Scientist: What surface does this nanobody cover on its target, a PIN domain-containing protein?

The target is MSSKVVLDASALLCLLNDEPGADRVVDVLTRSVIGTANLAEVVSKLRERGLSLDEVREALGGLHLDVRPLSPAQALIIGDLRPSTKALGLSLGDRACLALAIDLQAQMFTTDGPLASADVGITITNVRPLA

The starting nanobody is EVQLVESGGGLVQAGGSLRLSCAASGFTVSISSMGWYRQAPGKQRVVVASILIGDNISYSNSVKGRFTISRDNAKNTVYLQMNSLKPEDTAVYYCAKIVLLKYFLGEDPAAYWGQGTQVTVSS

Here is the predicted structure of the unmutated complex.
């Protein structure tokens, strides 16, 4: 079992916006990993909020993220996840995050309840505390 | 509950030094973005120095080379070492917990503010 922690976009945004649970994300930051599909989601959200691309680079650059490209092997895992996760309504980005975690044999952090409930052979933690 | 308590202000002659402290409770300074701001009489509160997650430090142009922000994780405290003080540095100094996204957006970045500590620099 890898000591690395895969972050989805919601987990990283939780840190950036200092949402409840952000401290748990910071605690794993030095051993965290994010896939390029999920990074694209973060960049999209930051751009929608009004940051320029240069500001996005500055904000994310300071975090020194371990970014992994989506591989052909992971693409097969992403596709293979569709039948078992369809009922949960997981997006392509959610399945990309799962595929990276499966490939690395790593746990995953998210703020998304449905994603955290997925039974796909890895530990998924919802970092957001219950109300 | 979150609290920020500033101390270390006072009256000092131009060219002198002061060290401000900001004791935090209710959250962990070592994993937070923190900043020092100041408000001169009749003026808006403006950033002086920040230390963001990942230890990214920034200073306003007016204090670069004279002020140093740091944190002591064991004491859950942020410091502002102020050297070569000028009368223009006279202000109430505030400690803040910073929301990274708001900081980069240029919005009011603080989740929480301290009560402030007065710094007066005489000529």
């Amino acid at each position: 079992m890898s000591s690395k922690v895969v972050l989805d976009a919601s987990a990283l945004l939780c840190l950036l916006n200092d949402e409840p649970g952000a401290d748990r994300v910071v605690d794993v930051l030095t051993r965290s990993v994010i896939g390029t599909a999920n990074l694209a989601e973060v960049v999209s959200k930051l751009r929608e909020r009004g940051l320029s691309l240069d500001e996005v680079r500055e904000a994310l650059g300071g975090l020194h993220l371990d970014v992994r490209p989506l591989s052909p092997a992971q693409a097969l895992i992403i596709g293979d996840l569709r039948p078992s996760t369809k009922a949960l309504g997981l997006s392509l980005g959610d399945r990309a995050c799962l595929a990276l975690a499966i490939d690395l044999q790593a746990q995953m952090f998210t703020t998304d309840g449905p994603l955290a409930s997925a039974d796909v052979g890895i530990t998924i933690t919802n970092v957001r505390p219950l109300a | 509950e979150v609290q920020l308590v500033e101390s270390g202000g006072g009256l000092v002659q131009a060219g002198g030094s002061l060290r401000l402290s900001c004791a935090a409770s209710g959250f962990t300074v070592s994993i937070s973005s923190m900043g020092w701001y100041r408000q001169a009489p009749g003026k808006q509160r403006v950033v002086v120095a920040s230390i963001l997650i990942g230890d990214n430090i920034s200073y306003s142009n007016s204090v670069k080379g004279r002020f140093t922000i740091s944190r002591d994780n064991a004491k859950n405290t942020v410091y502002l070492q102020m050297n070569s003080l000028k009368p223009e540095d006279t202000a109430v100094y505030y400690c803040a917990k910073i929301v990274l996204l708001k900081y980069f957006l240029g919005e009011d970045p603080a989740a929480y503010w301290g009560q402030g500590t007065q710094v007066t620099v005489s000529s």

Colleague: A mostly helical patch, where target Leu15, Leu16, Val26, Leu51 and Leu63 lie among the acidic Asp18, Asp23 and Glu58. Numbering is sequential along each chain, not by an antibody scheme. All structures and outcomes here are computed rather than measured, and real binding may differ.

Scientist: The first round puts leucine in place of nanobody Ile31, asparagine in place of Gly54 and phenylalanine in place of Leu100. Is that affinity-enhancing, affinity-reducing or neutral?

Colleague: Affinity-reducing, by prediction. Originally, Ile31 in CDR1 meets target Asp23 and Val26, Gly54 in CDR2 grazes Gly62, and Leu100 in CDR3 rests on Leu16. The variant has no reliable placement, and no single replacement can be blamed.

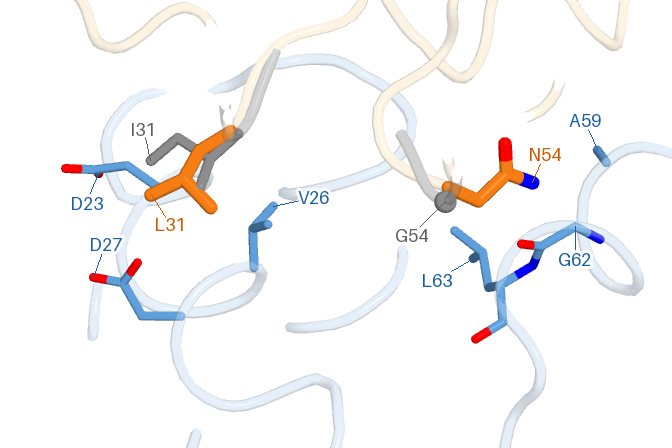
Asn54 and Leu31, laid onto the starting pose near target Asp23, Val26 and Gly62, with old side chains gray, new ones orange and target residues blue. Throughout, dashed lines are the polar contacts of just the one model drawn; the discussion ignores those that don't recur across predictions.

Scientist: Is glutamate in place of Leu100 an improvement or a regression?

Colleague: A predicted regression, with no trustworthy pose. A charged group probably makes a poor substitute for leucine against the target's nonpolar Leu16.

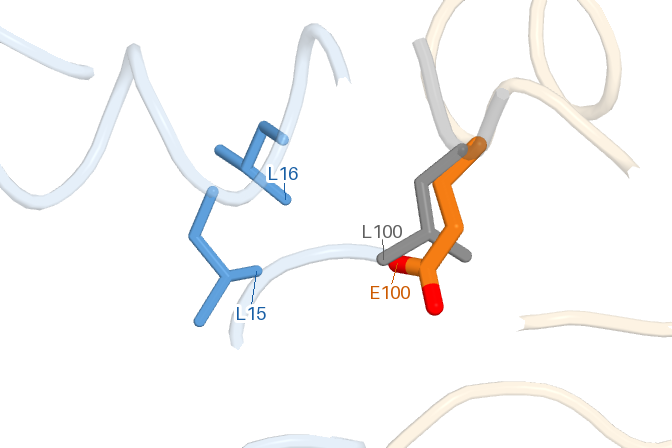
Glutamate in place of Leu100, with target Leu15 and Leu16.

Scientist: Any binding benefit from phenylalanine in place of Ile31, histidine in place of Ile53 and threonine in place of Leu105?

Colleague: None; a large liability is expected. In the parent sequence, the best so far, CDR2's Ile53 nestles against target Leu15, Val26 and Leu63, and CDR3's Leu105 against Leu51. More polar residues may suit these spots badly, but the new contacts are uncertain.

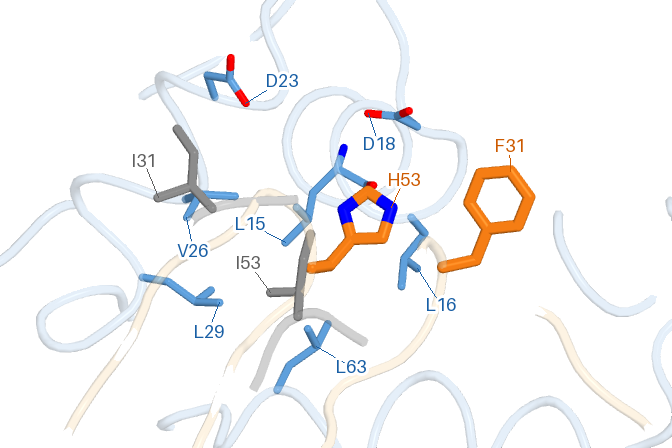
His53 and Phe31, with target Leu15, Asp23, Val26 and Leu63.

Scientist: How would you classify threonine in place of Val99 with aspartate in place of Leu101?

Colleague: As sharply affinity-reducing in the model. Both original CDR3 residues touch target Asn17; Val99 also meets Asp18, and Leu101 hydrogen-bonds to Leu16, backbone to backbone. Added negative charge near Asp18 might be unfavorable, though no dependable pose shows it.

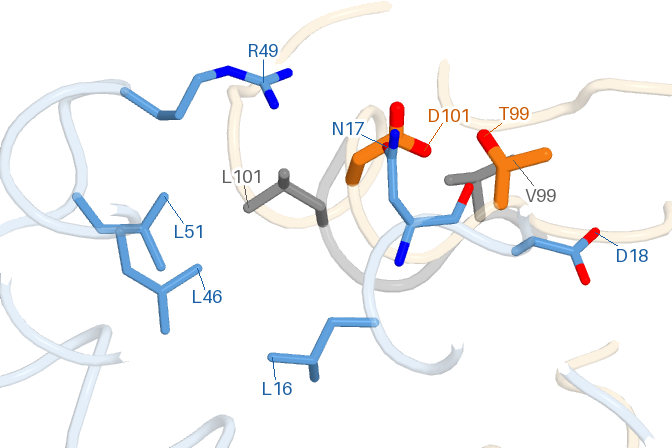
Asp101 and Thr99, overlaid on the parent pose near target Leu16, Asn17 and Asp18.

Scientist: Aspartate in place of Leu105: improvement or regression?

Colleague: A large computed regression. The variant cannot be placed reliably, but I infer that a short, charged side chain cannot cover target Leu51 as leucine does.

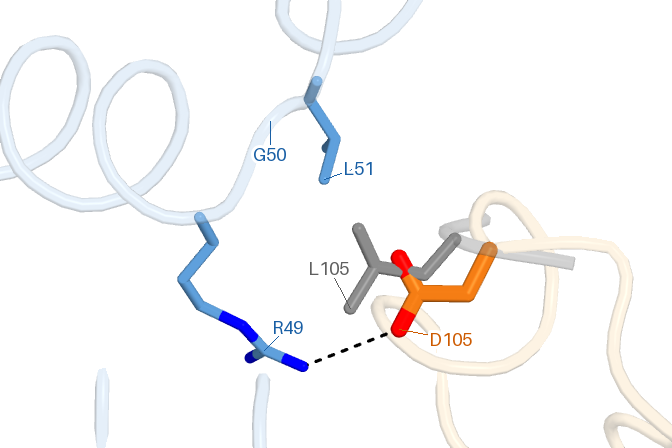
Aspartate in place of Leu105, with target Arg49, Gly50 and Leu51.

Scientist: Any benefit from tyrosine in place of Leu101 and asparagine in place of Phe104?

Colleague: None. Predicted binding is far worse. The parent's Phe104, in CDR3, lies across target Glu58 and Ala59. Losing that ring could hurt, as could disturbing Leu101's backbone bond, but the new arrangement is unresolved.

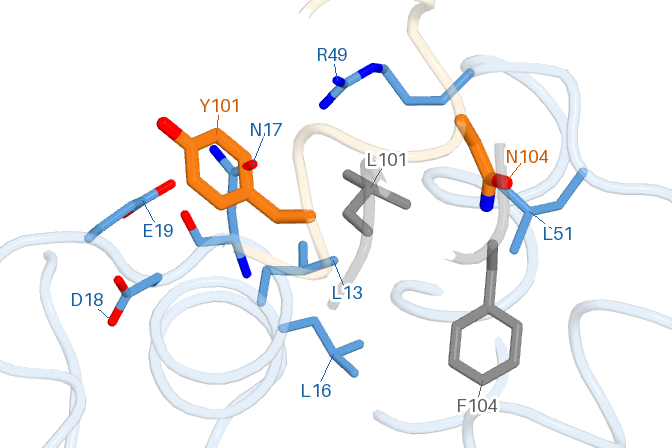
Tyr101 and Asn104, overlaid on the parent pose with target Leu16, Asn17, Arg49 and Leu51.

Scientist: Classify phenylalanine in place of Ile31, aspartate in place of Asn56 and tryptophan in place of Leu105.

Colleague: Strongly affinity-reducing, as modelled. Asn56 in CDR2 only brushes target Gly62. Aspartate might repel target Glu58, or the rings might crowd Val26 and Leu51; without a credible pose, these remain guesses.

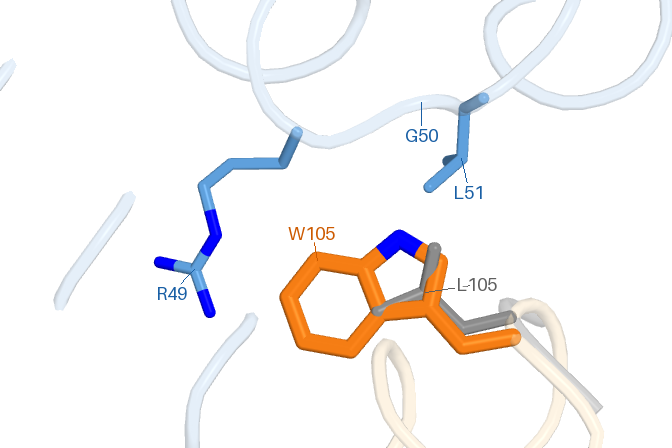
Tryptophan in place of Leu105, with target Arg49, Gly50 and Leu51.

Scientist: Does binding improve or regress with threonine in place of Asn56, asparagine in place of Val99 and isoleucine in place of Leu105?

Colleague: It is predicted to regress badly, so the starting design remains the parent sequence. The fit against target Asn17, Asp18 or Leu51 may suffer, but the variant's position is too uncertain to say.

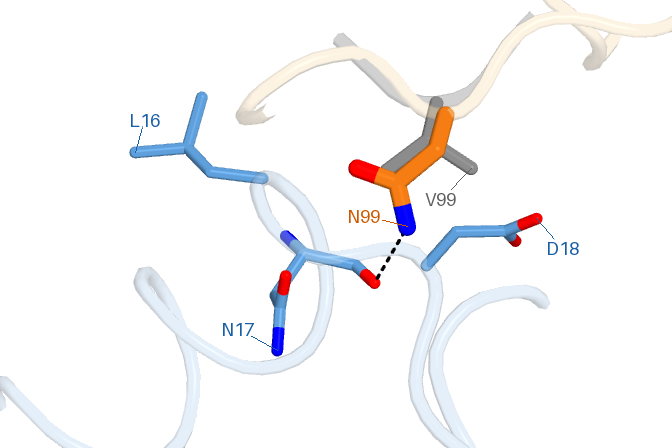
Asparagine in place of Val99, with target Leu16, Asn17 and Asp18.

Scientist: Any benefit from threonine in place of Ile31, arginine in place of Asn56 and glycine in place of Ala110?

Colleague: Yes, a large predicted benefit, and all three enter the parent sequence. Arg56 lies against target Gly62 and hydrogen-bonds to the backbone of Glu58 and Ala59. Thr31 keeps target Val26 but loses Asp23, while CDR3's position 110 has no stable contact either way. Arginine's reach plausibly helps, though its effect is not isolated.

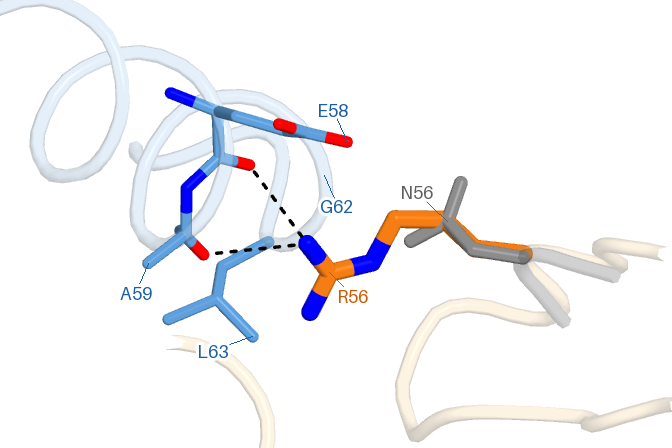
Arginine in place of Asn56, with target Glu58, Ala59 and Gly62.

Scientist: How do you classify phenylalanine in place of Lys97 with tyrosine in place of Phe104?

Colleague: Strongly affinity-reducing, by prediction, with no convincing pose. Phenylalanine cannot keep the salt bridge from CDR3's Lys97 to target Asp18, and tyrosine's hydroxyl may fit poorly where Phe104 meets target Leu51, Glu58 and Ala59.

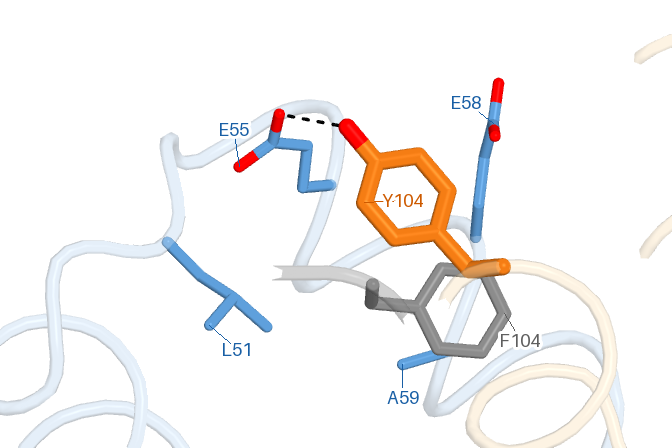
Tyrosine in place of Phe104, with target Leu51, Glu55, Glu58 and Ala59.

Scientist: Is proline in place of Gly54 an improvement or a regression?

Colleague: A predicted improvement, and it is carried forward. Glycine skims target Gly62 and His64, whereas proline settles against Leu29 and Leu63. Thr31 regains target Asp23 and Ile53 regains Leu15, although Arg56 loses its Ala59 bond and Gly62 contact. Added nonpolar contact, and perhaps a stiffer loop, seem to outweigh that.

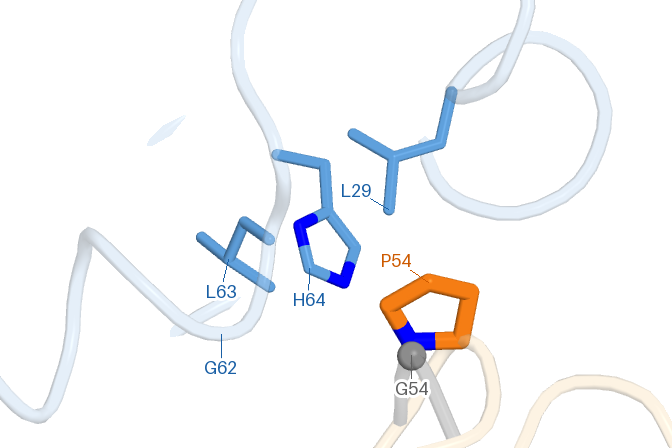
Proline in place of Gly54, with target Leu29, Gly62, Leu63 and His64.

Scientist: Any benefit from methionine in place of Pro54, serine in place of Arg56 and asparagine in place of Lys97?

Colleague: None; they are a large computed liability. Met54 keeps target Leu29 but trades Leu63 for Thr30, while nanobody Ile53 picks up Leu63. Ser56 loses the bond to target Glu58's backbone, and Asn97 scarcely reaches Asp18. Losing that bond and the salt bridge probably matters, though the effects cannot be separated.

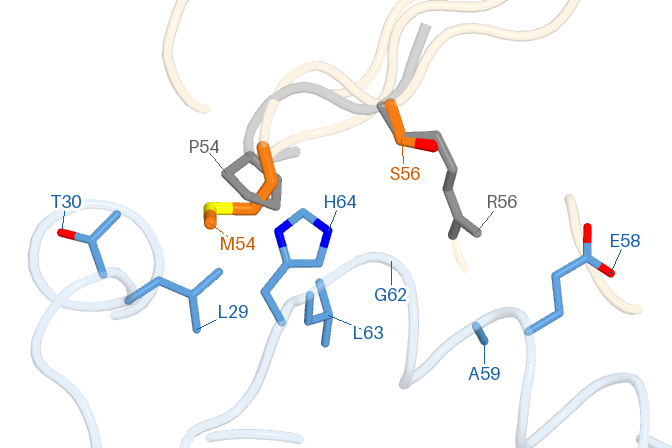
Met54 and Ser56, with target Leu29, Thr30, Glu58 and Leu63.

Scientist: Classify valine in place of Ile53 with alanine in place of Gly110.

Colleague: Affinity-enhancing in the model, and both are kept. The smaller Val53 holds target Val26 but releases Leu15, and nanobody Asp55 gains a hydrogen bond to target His64. The restored Ala110 makes no lasting contact. CDR2 may sit more comfortably, but either replacement could be responsible.

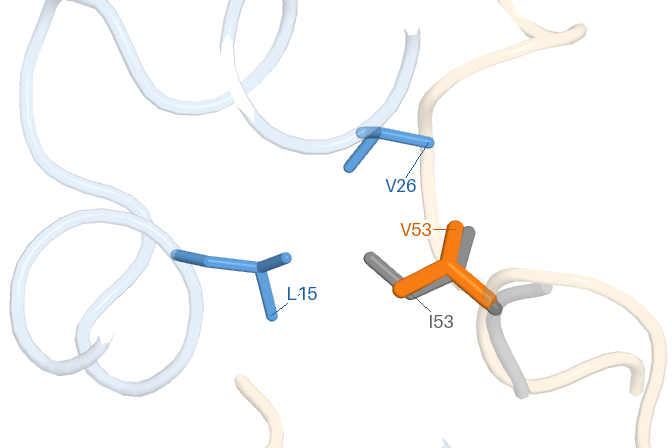
Valine in place of Ile53, with target Leu15 and Val26.

Scientist: Histidine in place of Val99: improvement or regression?

Colleague: A large predicted regression. Histidine still touches target Asn17 and adds a hydrogen bond to its backbone, but loses Asp18. Nanobody Leu101 shifts from target Arg49 toward Leu16 and Leu46. The bigger ring apparently unsettles the loop's fit despite the added bond.

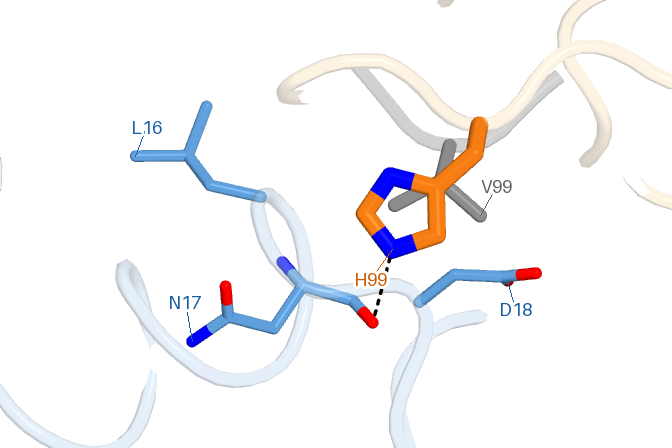
Histidine in place of Val99, with target Leu16, Asn17 and Asp18.

Scientist: Any benefit from asparagine in place of Arg56, isoleucine in place of Val99 and isoleucine in place of Ala111?

Colleague: None; weaker binding is expected. The parent's Arg56 now has both a salt bridge and a backbone hydrogen bond with target Glu58. Asn56 bonds to Gly62's backbone instead, and nanobody Asp55 loses its His64 bond. Ile99 keeps valine's partners, while CDR3's Ile111 drops a faint touch on target Asp18. The lost CDR2 interactions are the likeliest cause.

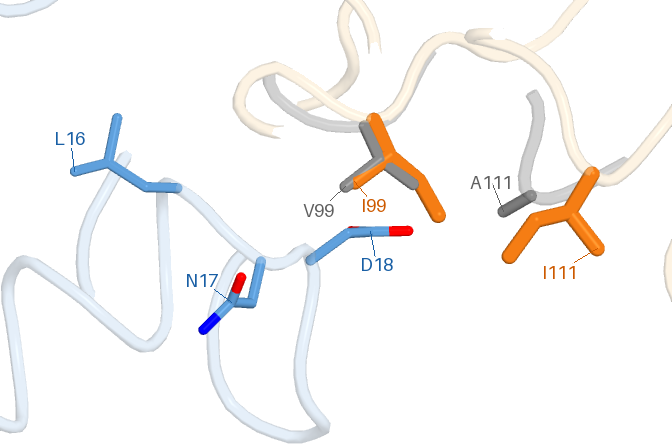
Ile99 and Ile111, with target Leu16, Asn17 and Asp18.

Scientist: Which design comes out best?

Colleague: The one carrying Thr31, Val53, Pro54 and Arg56. It is predicted to bind far better than the start, with a confidently modelled interface.

Its sequence is EVQLVESGGGLVQAGGSLRLSCAASGFTVSTSSMGWYRQAPGKQRVVVASILVPDRISYSNSVKGRFTISRDNAKNTVYLQMNSLKPEDTAVYYCAKIVLLKYFLGEDPAAYWGQGTQVTVSS

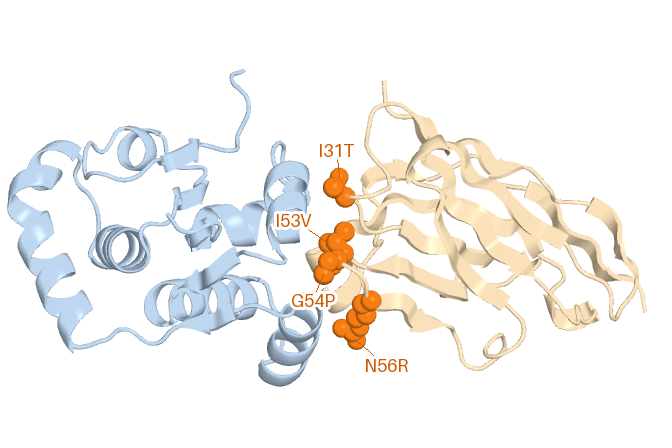
The final complex, with the target pale blue, the nanobody pale orange and side chains that differ from the start as orange spheres.

Scientist: So what does this target want from a binder?

Colleague: In CDR3, the predictions favor Lys97's positive charge against target Asp18, a compact Val99 beside Asn17, and nonpolar cover from Leu100 on target Leu16, Phe104 on Glu58 and Ala59, and Leu105 on Leu51. Nanobody Leu101 adds a backbone bond to Leu16.

Elsewhere they favor Pro54 against target Leu29 and Leu63. With support only from combined replacements, they also favor a long, positive Arg56 reaching target Glu58, Asp55 bonding to His64, and the small Thr31 and Val53 on Val26.

They disfavor acidic residues at nanobody positions 100 and 105, histidine at 99, and combinations that remove Lys97, Arg56 or Phe104.